The starting design is an antibody Fv that sits against a helical face and the adjoining loop of a carrier domain-containing protein from Micromonospora sp. CB01531. Nothing here comes from an experiment: every structure and every effect on binding is computed.

Target: MFALVCQEICDALPYVEQGSIAGDISMRDLGANSLERMDVVVCSSHRLNIIVTADRLRDVDTIDGLVDVLWAAVQETA

Starting design: VH: EVQLQQSGAELVRPGSSVKISCKGSGYDFNRHALNWVKQRPGQGLEWIGQIIPLYDLINYNGKFKGKATLTADKSSSTAYMQLSSLTSEDSAVYFCASEGEPRKFALNFWGQGTSVTVSS VL: DIVLTQSPASLTVSLGQRATISCRASESLLYFGVNFLHWYQQKPGQPPKLLIYRASNLASGIPARFSGSGSRTDFTLTINPVEADDVATYYCQQSLLRPLTFGGGTKLEIK

In silico complex, binder last:
Amino acid sequence: MFALVCQEICDALPYVEQGSIAGDISMRDLGANSLERMDVVVCSSHRLNIIVTADRLRDVDTIDGLVDVLWAAVQETA
Amino acid sequence: EVQLQQSGAELVRPGSSVKISCKGSGYDFNRHALNWVKQRPGQGLEWIGQIIPLYDLINYNGKFKGKATLTADKSSSTAYMQLSSLTSEDSAVYFCASEGEPRKFALNFWGQGTSVTVSS
Amino acid sequence: DIVLTQSPASLTVSLGQRATISCRASESLLYFGVNFLHWYQQKPGQPPKLLIYRASNLASGIPARFSGSGSRTDFTLTINPVEADDVATYYCQQSLLRPLTFGGGTKLEIK
């Protein structure tokens, strides 16, 4: 899951190397604007075949937090 | 230039199996879902399933579970679909298709199609 | 499964006129501002060719006389003006949720 999300981050931000991404930082810390952050969510959701409502993302700041929300959604549809 | 090159036409007998291939070039094959689509003569399009080679992640349309088996060889950028227990209903053209680019979410690139004919 | 219903099943128009093809989804295809609805053209003996992705974006190499509109559950492909090269079958397709599904197709002919 973390590796998949990191792949989507690198796709949205080509200058970011996957090995440099830590779970305790935010996409904003990597330089992602609001559209790029939405792209990561949408693309990750697409690969995982999930739908995540905006309110579930309201308090998410770090990459680990995003992974946790996405993983919970995967488990709910399994 | 992105290409998806499929193996040639197959004429097979009922009850047998067939394995067709799709070789990708010109894009990062292993990172993108490689989809398979069925089209019977004069009919519409049916999605069979997909494989994401990098993660060995396979998703089937439930209608084709048990009929189709998807595999891929990452080193040769080639995906395979095996169809088992063939009947006349399996006679169709089979396409491979890939998104090939992030953010479009559409089947952007298509192979030329492989005709499978099941006859007694 | 998300069902896509295309109308009409076939359409005959005069050269130079406007053709309009409808696709209706059984569930909303809108997710975070993105409509997961795409349009394809298919000519006999050929694979489908992407025309429009994400409801309204013109694919590379596709003439500007093709356009897409709509959101959520109701989508439209417009061809204006229709040219002889446009004789084909047109499909909508959704990629929001697996299984990926296609509309039943619309065959365009020129009288």

HC and LC mark the binder's heavy and light chains, each numbered sequentially rather than by an antibody scheme. HC R31 forms a salt bridge with target D11, and HC R103 does so with target E8 and D39. HC F105 rests on target V42, C43 and H46, while LC F32 covers a hydrophobic patch around target M38, V42 and V52. LC Y31 hydrogen-bonds to target S45, and CDR-L3 runs past target H46, N49 and I51. Each mutant is compared with the parent, meaning the best design so far.

Would you expect LC L100Y to destabilise the complex?

Prediction: No, the complex is likely stabilised, and this mutant becomes the parent. The CDR-L3 leucine has no lasting contact with the target, and the tyrosine only grazes target H46. The neighbours shift, though: LC R98 settles against that histidine, HC E99 lets go of it, and LC F32 leaves target V41. The benefit may be indirect, since the tyrosine's own contact explains little.

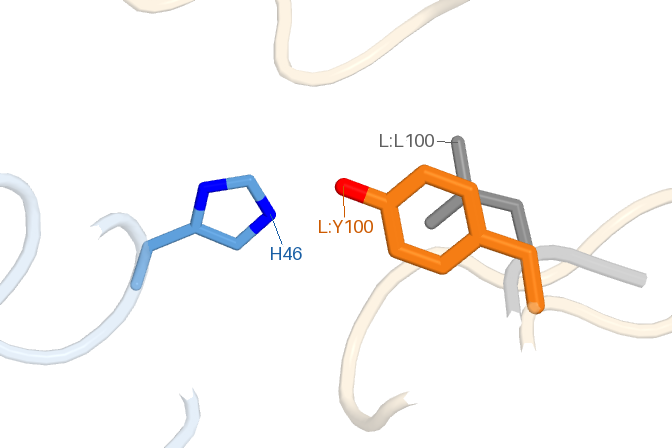
LC L100Y beside target H46, with the old side chain in gray, the new one in orange and the target in blue. Only one of the repeated predictions is pictured each time, with dashes for its possible hydrogen bonds; the text follows the consensus of the predictions, so the two can differ.

Does HC Y55W + LC L97K disrupt the binder's association with the target?

Prediction: No, association is expected to improve, and both swaps are carried forward. In CDR-H2, tyrosine touches target L4, whereas the larger tryptophan covers A3 too. In CDR-L3, leucine lies against target I51, while lysine only skims N49 and I51. Extra hydrophobic coverage by tryptophan is a plausible cause, but the two swaps cannot be credited separately.

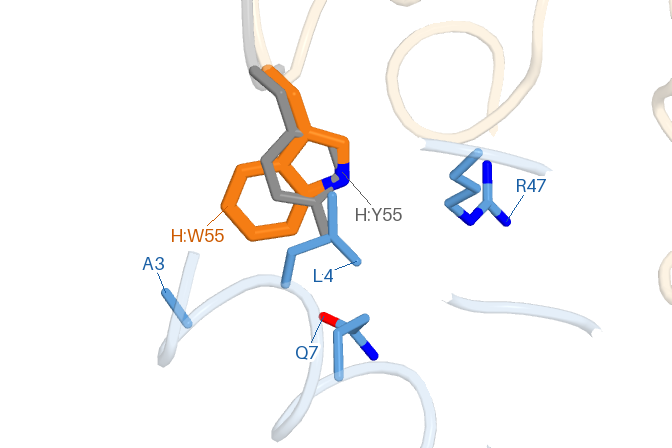
HC Y55W with target A3, L4, Q7 and R47.

How does binding shift, if at all, with LC Y100H?

Prediction: Modelled binding stays about the same, so the parent keeps its tyrosine. Histidine trades the faint contact with target H46 for a hydrogen bond to target N49. HC Q50 and HC N59 also engage that asparagine, and HC E99 regains its bond to target H46. Meanwhile, LC R98 loses target H46 and LC F32 loses target V52, so gains and losses appear to cancel.

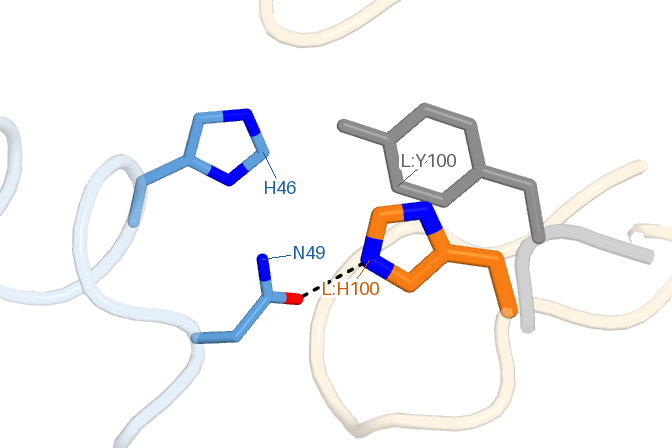
LC Y100H with target H46 and N49.

How would you characterise the impact of LC Y31R + LC L96R on the bound state?

Prediction: The modelled bound state is strongly destabilised, and the parent stays. LC Y31, in CDR-L1, lies against target S45 and I51 and hydrogen-bonds to S45 and the V52 backbone. Arginine still touches target I51 but bonds to the I50 backbone instead. At LC 96, arginine retains little of leucine's contact with target I51. Flexible, charged side chains probably suit this uncharged surface poorly, though either swap could dominate.

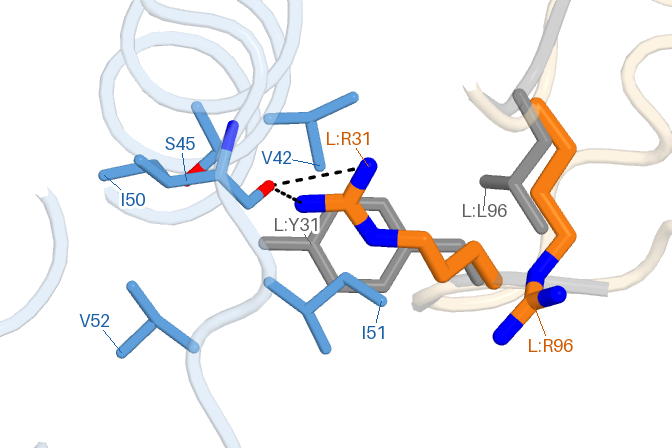
LC Y31R + LC L96R with target V42, S45, I50, I51 and V52.

Would you expect HC W55S + LC F36L to destabilise the complex?

Prediction: Yes, it is likely much less stable, and neither swap is kept. Serine loses the tryptophan's contact with target A3 and L4. In CDR-L1, LC F36 leans on target H46 in the parent, but leucine hardly reaches it. Both swaps replace an aromatic ring with something smaller, presumably leaving separate parts of the target less covered.

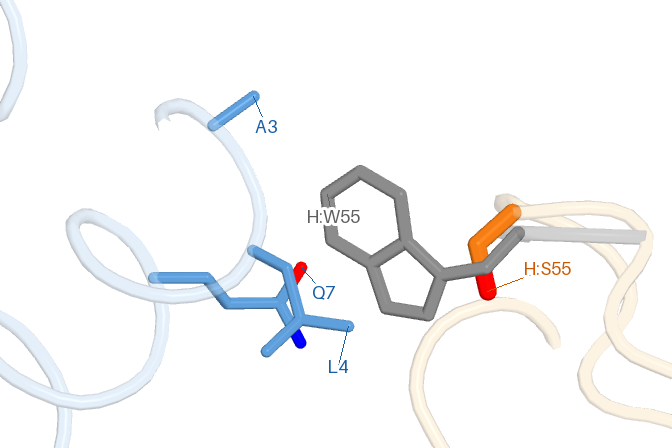
HC W55S with target A3, L4 and Q7.

Does HC R31Q + LC Y31L disrupt association with the target?

Prediction: Yes, association is predicted to be severely disrupted, so the parent stands. In CDR-H1, glutamine keeps the backbone hydrogen bond to target R47 but loses arginine's salt bridge to D11 and its contact with Q7. Leucine at LC 31 still meets target I51, yet cannot make tyrosine's hydrogen bonds to S45 and the V52 backbone. The lost polar contacts probably matter, although their shares of the damage are unknown.

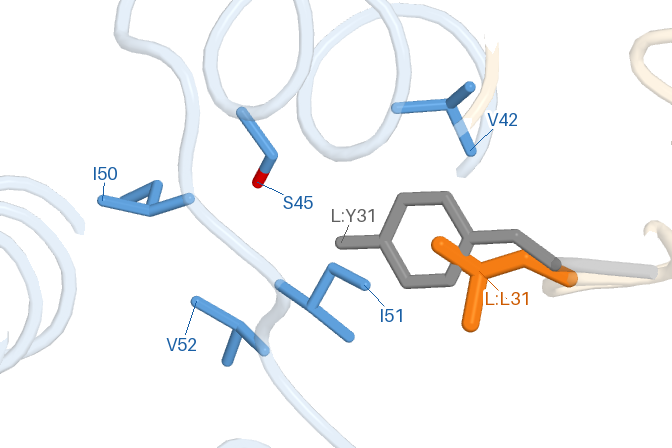
LC Y31L with target V42, S45, I50, I51 and V52.

Which way does binding move, if at all, with HC F105L?

Prediction: Computed binding moves downward, and phenylalanine stays. This CDR-H3 ring spans target V42, C43 and H46, while leucine holds only H46. LC F32 and LC F36 pick up hydrophobic contacts nearby, apparently too little to compensate. As a lone swap, this is good evidence that the broad ring fits this stretch of helix better.

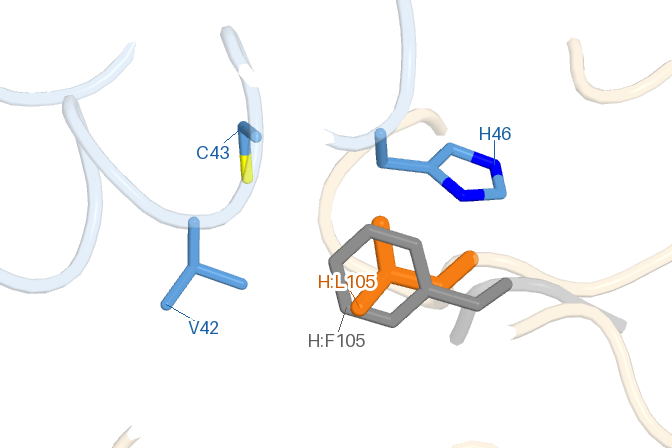
HC F105L with target V42, C43 and H46.

What does HC R103H + LC F32N do to the bound state?

Prediction: The bound state is likely destabilised by a wide margin, and the mutant is dropped. Histidine in CDR-H3 touches target C43 but gives up arginine's salt bridge to D39. Asparagine in CDR-L1 keeps target M38 and V42 while losing V52 and A54. A small polar amide seems a poor match for that greasy patch, and the missing charge may add to the cost.

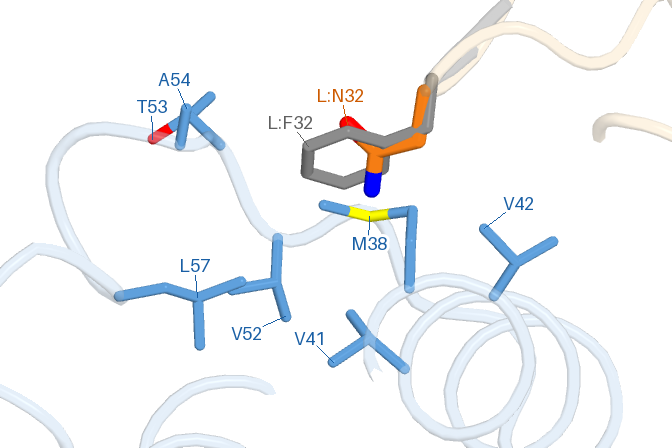
LC F32N with target M38, V41, V42, V52, T53, A54 and L57.

Would you expect HC W55F + HC R103K to make the complex less stable?

Prediction: Yes, the complex is likely destabilised, leaving the parent in place. Phenylalanine keeps target L4, loses A3 and picks up Q7 and R47. Lysine preserves both arginine's contact and its salt bridge with target D39. Both swaps are conservative, and the contacts do not clearly explain the decline.

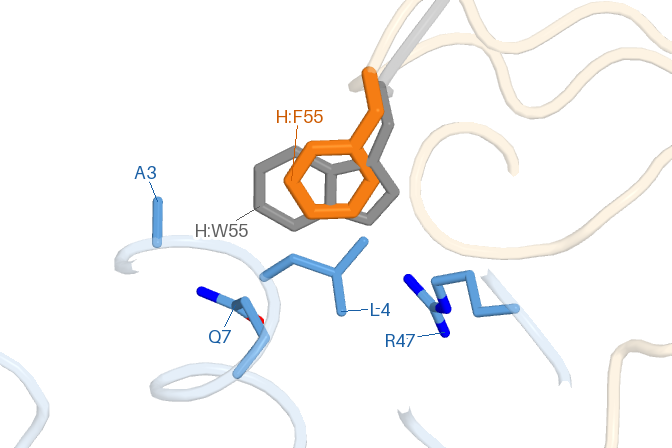
HC W55F with target A3, L4, Q7 and R47.

Does LC Y31M + LC S95D disrupt the binder's association with the target?

Prediction: Yes, association is expected to suffer badly, and neither swap survives. In the parent, LC Y31 hydrogen-bonds to target S45 and the V52 backbone, and the backbone of LC S95 bonds to target H46. The mutant cannot be placed reliably on the target, so its contacts are unknown. Losing the tyrosine hydroxyl, or putting a charge where serine sits, could be responsible.

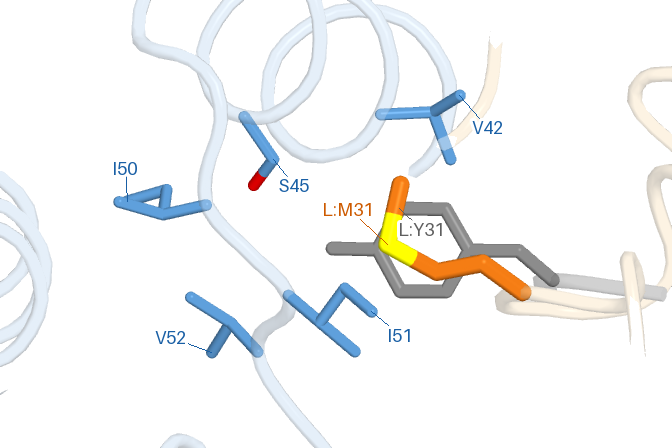
LC Y31M with target V42, S45, I50, I51 and V52.

How does binding shift, if at all, with LC F32V + LC F36L?

Prediction: Modelled binding shifts sharply downward, so both phenylalanines remain. Valine reaches target M38 and V42 but no longer V52 or A54, and leucine keeps only a faint contact with target H46. Valine loses the same contacts as asparagine does at LC 32, which suggests that covering this patch takes size as well as hydrophobicity. Neither mutant isolates that position, however.

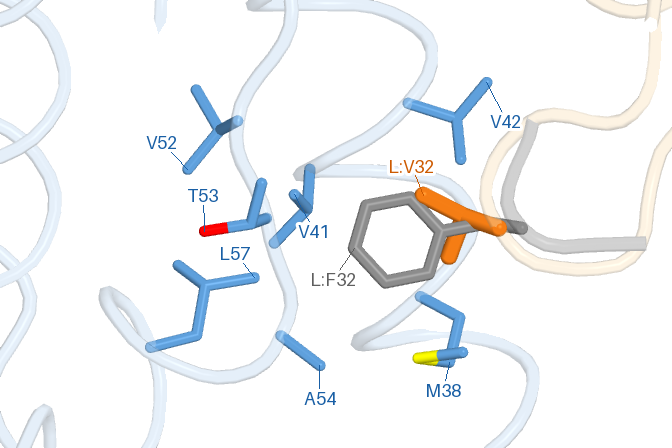
LC F32V with target M38, V41, V42, V52, T53, A54 and L57.

How would you describe the effect of HC P102R + HC R103G on the bound state?

Prediction: The computed bound state is stabilised, and this mutant is the new parent. In effect, the arginine moves one step along CDR-H3. Before, proline makes no lasting contact and HC R103 pairs with target D39. Now glycine makes none, while HC R102 forms salt bridges with target E8, D11 and D39, hydrogen-bonds to the E8 backbone and lies against D11, A12 and C43.

The charge seems better placed within this acidic cluster, even with the positive target R47 close by. Removing proline and adding glycine may also help the loop adopt the necessary shape.

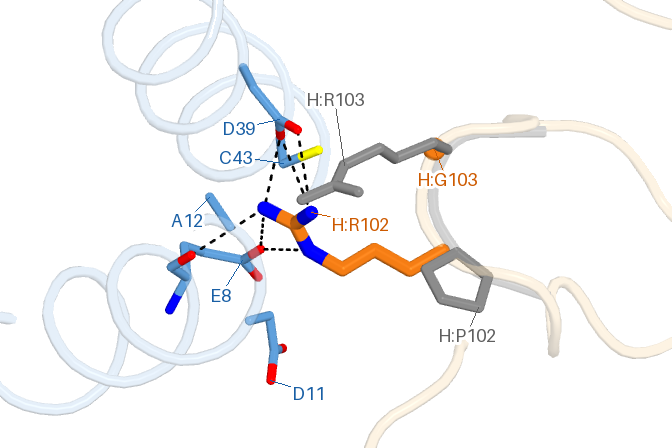
HC P102R + HC R103G with target E8, D11, A12, D39 and C43.

Would you expect LC Y100F to destabilise the complex?

Prediction: Yes, the complex is likely destabilised, and tyrosine is retained. Both rings only brush target H46, so the contacts offer no explanation. Still, tyrosine outperforms leucine and phenylalanine, and histidine roughly matches it. That pattern hints at a preference for a ring bearing a polar group.

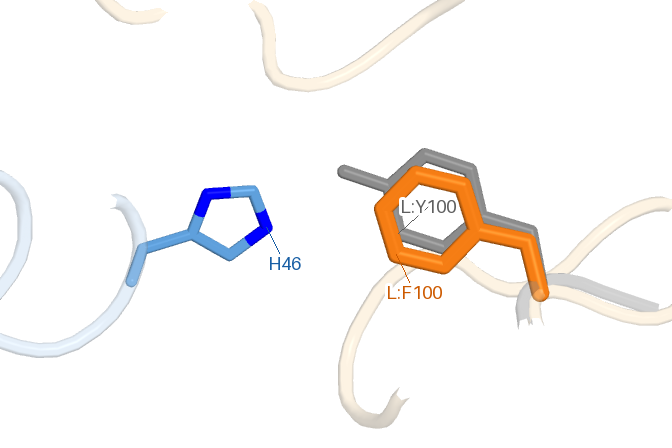
LC Y100F beside target H46.

Does HC I52L disrupt association with the target?

Prediction: No, predicted association is essentially unaffected, and the parent is unchanged. Isoleucine and leucine at this CDR-H2 position both rest against target R47, although LC Y31 loses a contact with target V42 in the mutant. The site appears to accept either branching pattern in a hydrophobic side chain of this size.

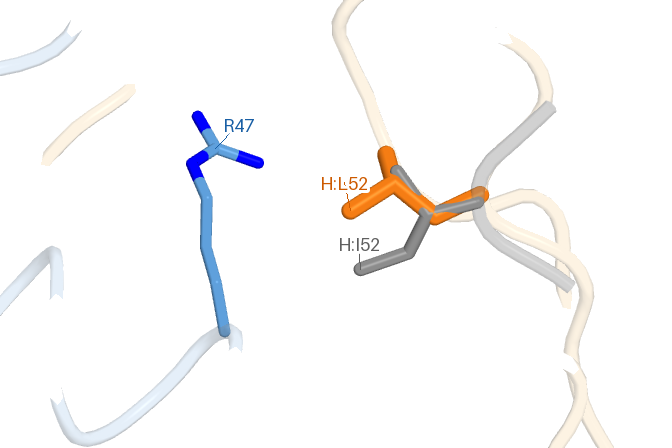
HC I52L beside target R47.

Which way does binding move, if at all, with LC F36L + LC R98G?

Prediction: Binding is expected to move downward, and both swaps are discarded. Leucine loses the phenylalanine's hold on target H46. Glycine keeps the backbone hydrogen bond to target N49, which needs no side chain, but loses arginine's contacts with H46 and N49 and its bond to the H46 backbone. HC E99 gains a bond to target H46, yet stripping side chains from around that histidine probably costs more.

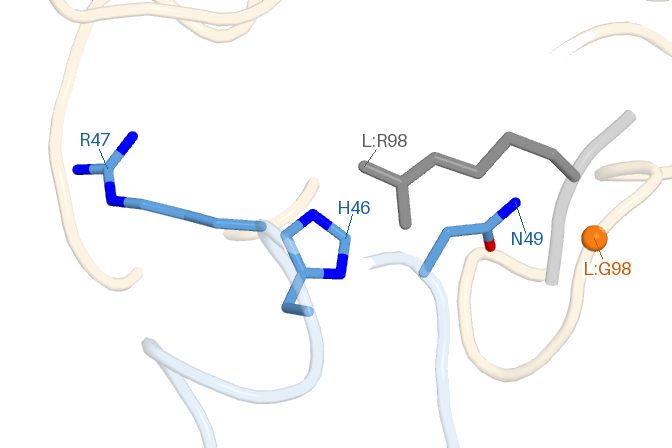
LC R98G with target H46, R47 and N49.

What is the impact of HC L57P on the bound state?

Prediction: The bound state is likely destabilised, so leucine stays. This CDR-H2 residue lightly touches target L4, R47 and L48, and proline maintains none of those contacts. They may be worth more than they look, or proline's rigid backbone may disturb the loop that carries HC W55.

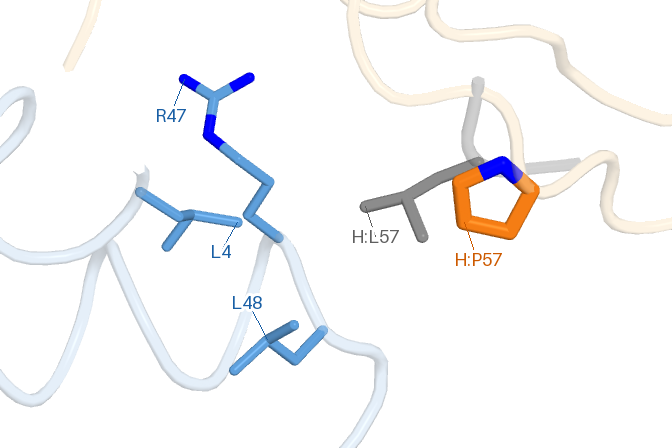
HC L57P with target L4, R47 and L48.

The best design overall is HC Y55W + HC P102R + HC R103G + LC L97K + LC L100Y. It is predicted to bind far better than the starting design, and its interface is modelled with confidence.

Final design: VH: EVQLQQSGAELVRPGSSVKISCKGSGYDFNRHALNWVKQRPGQGLEWIGQIIPLWDLINYNGKFKGKATLTADKSSSTAYMQLSSLTSEDSAVYFCASEGERGKFALNFWGQGTSVTVSS VL: DIVLTQSPASLTVSLGQRATISCRASESLLYFGVNFLHWYQQKPGQPPKLLIYRASNLASGIPARFSGSGSRTDFTLTINPVEADDVATYYCQQSLKRPYTFGGGTKLEIK

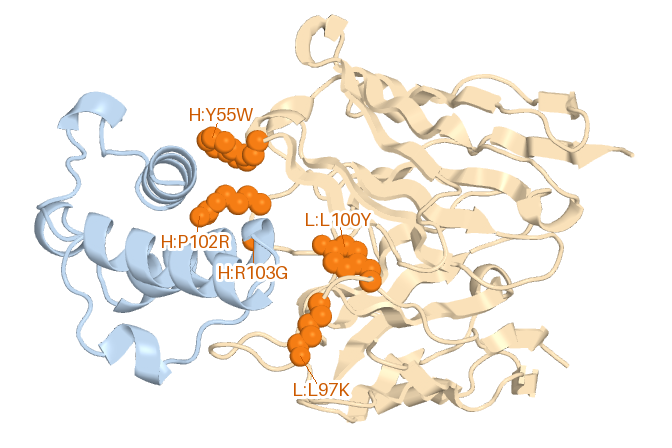
The whole final complex, with the target in pale blue, the binder in pale orange and the side chains that differ from the start as orange spheres.

For this target, the predictions favour positive charge facing the acidic cluster: an arginine at HC 102 that reaches target E8, D11 and D39, with HC R31 also pairing with D11. With that arginine in place, HC 103 can be glycine. They also favour broad aromatic side chains on the helices: HC F105 across target V42, C43 and H46, LC F32 over target M38, V42, V52 and A54, and HC W55 on target A3, L4 and Q7. Of those rings, only HC F105 is tested on its own.

Around target S45, H46 and the following loop, the favoured designs combine close fit with hydrogen bonding. LC Y31 supplies both, LC L96 rests on target I51, LC F36 and LC R98 flank target H46, and the LC S95 backbone bonds to it. A polar ring is preferred at LC 100, while HC 52 accepts isoleucine or leucine.

The predictions argue against shrinking the aromatic contacts, putting phenylalanine at LC 100 or placing proline at HC 57. On the evidence of paired swaps, they also discourage replacing LC Y31, adding charge at LC 95 or LC 96, and removing the arginines at HC 31 or LC 98.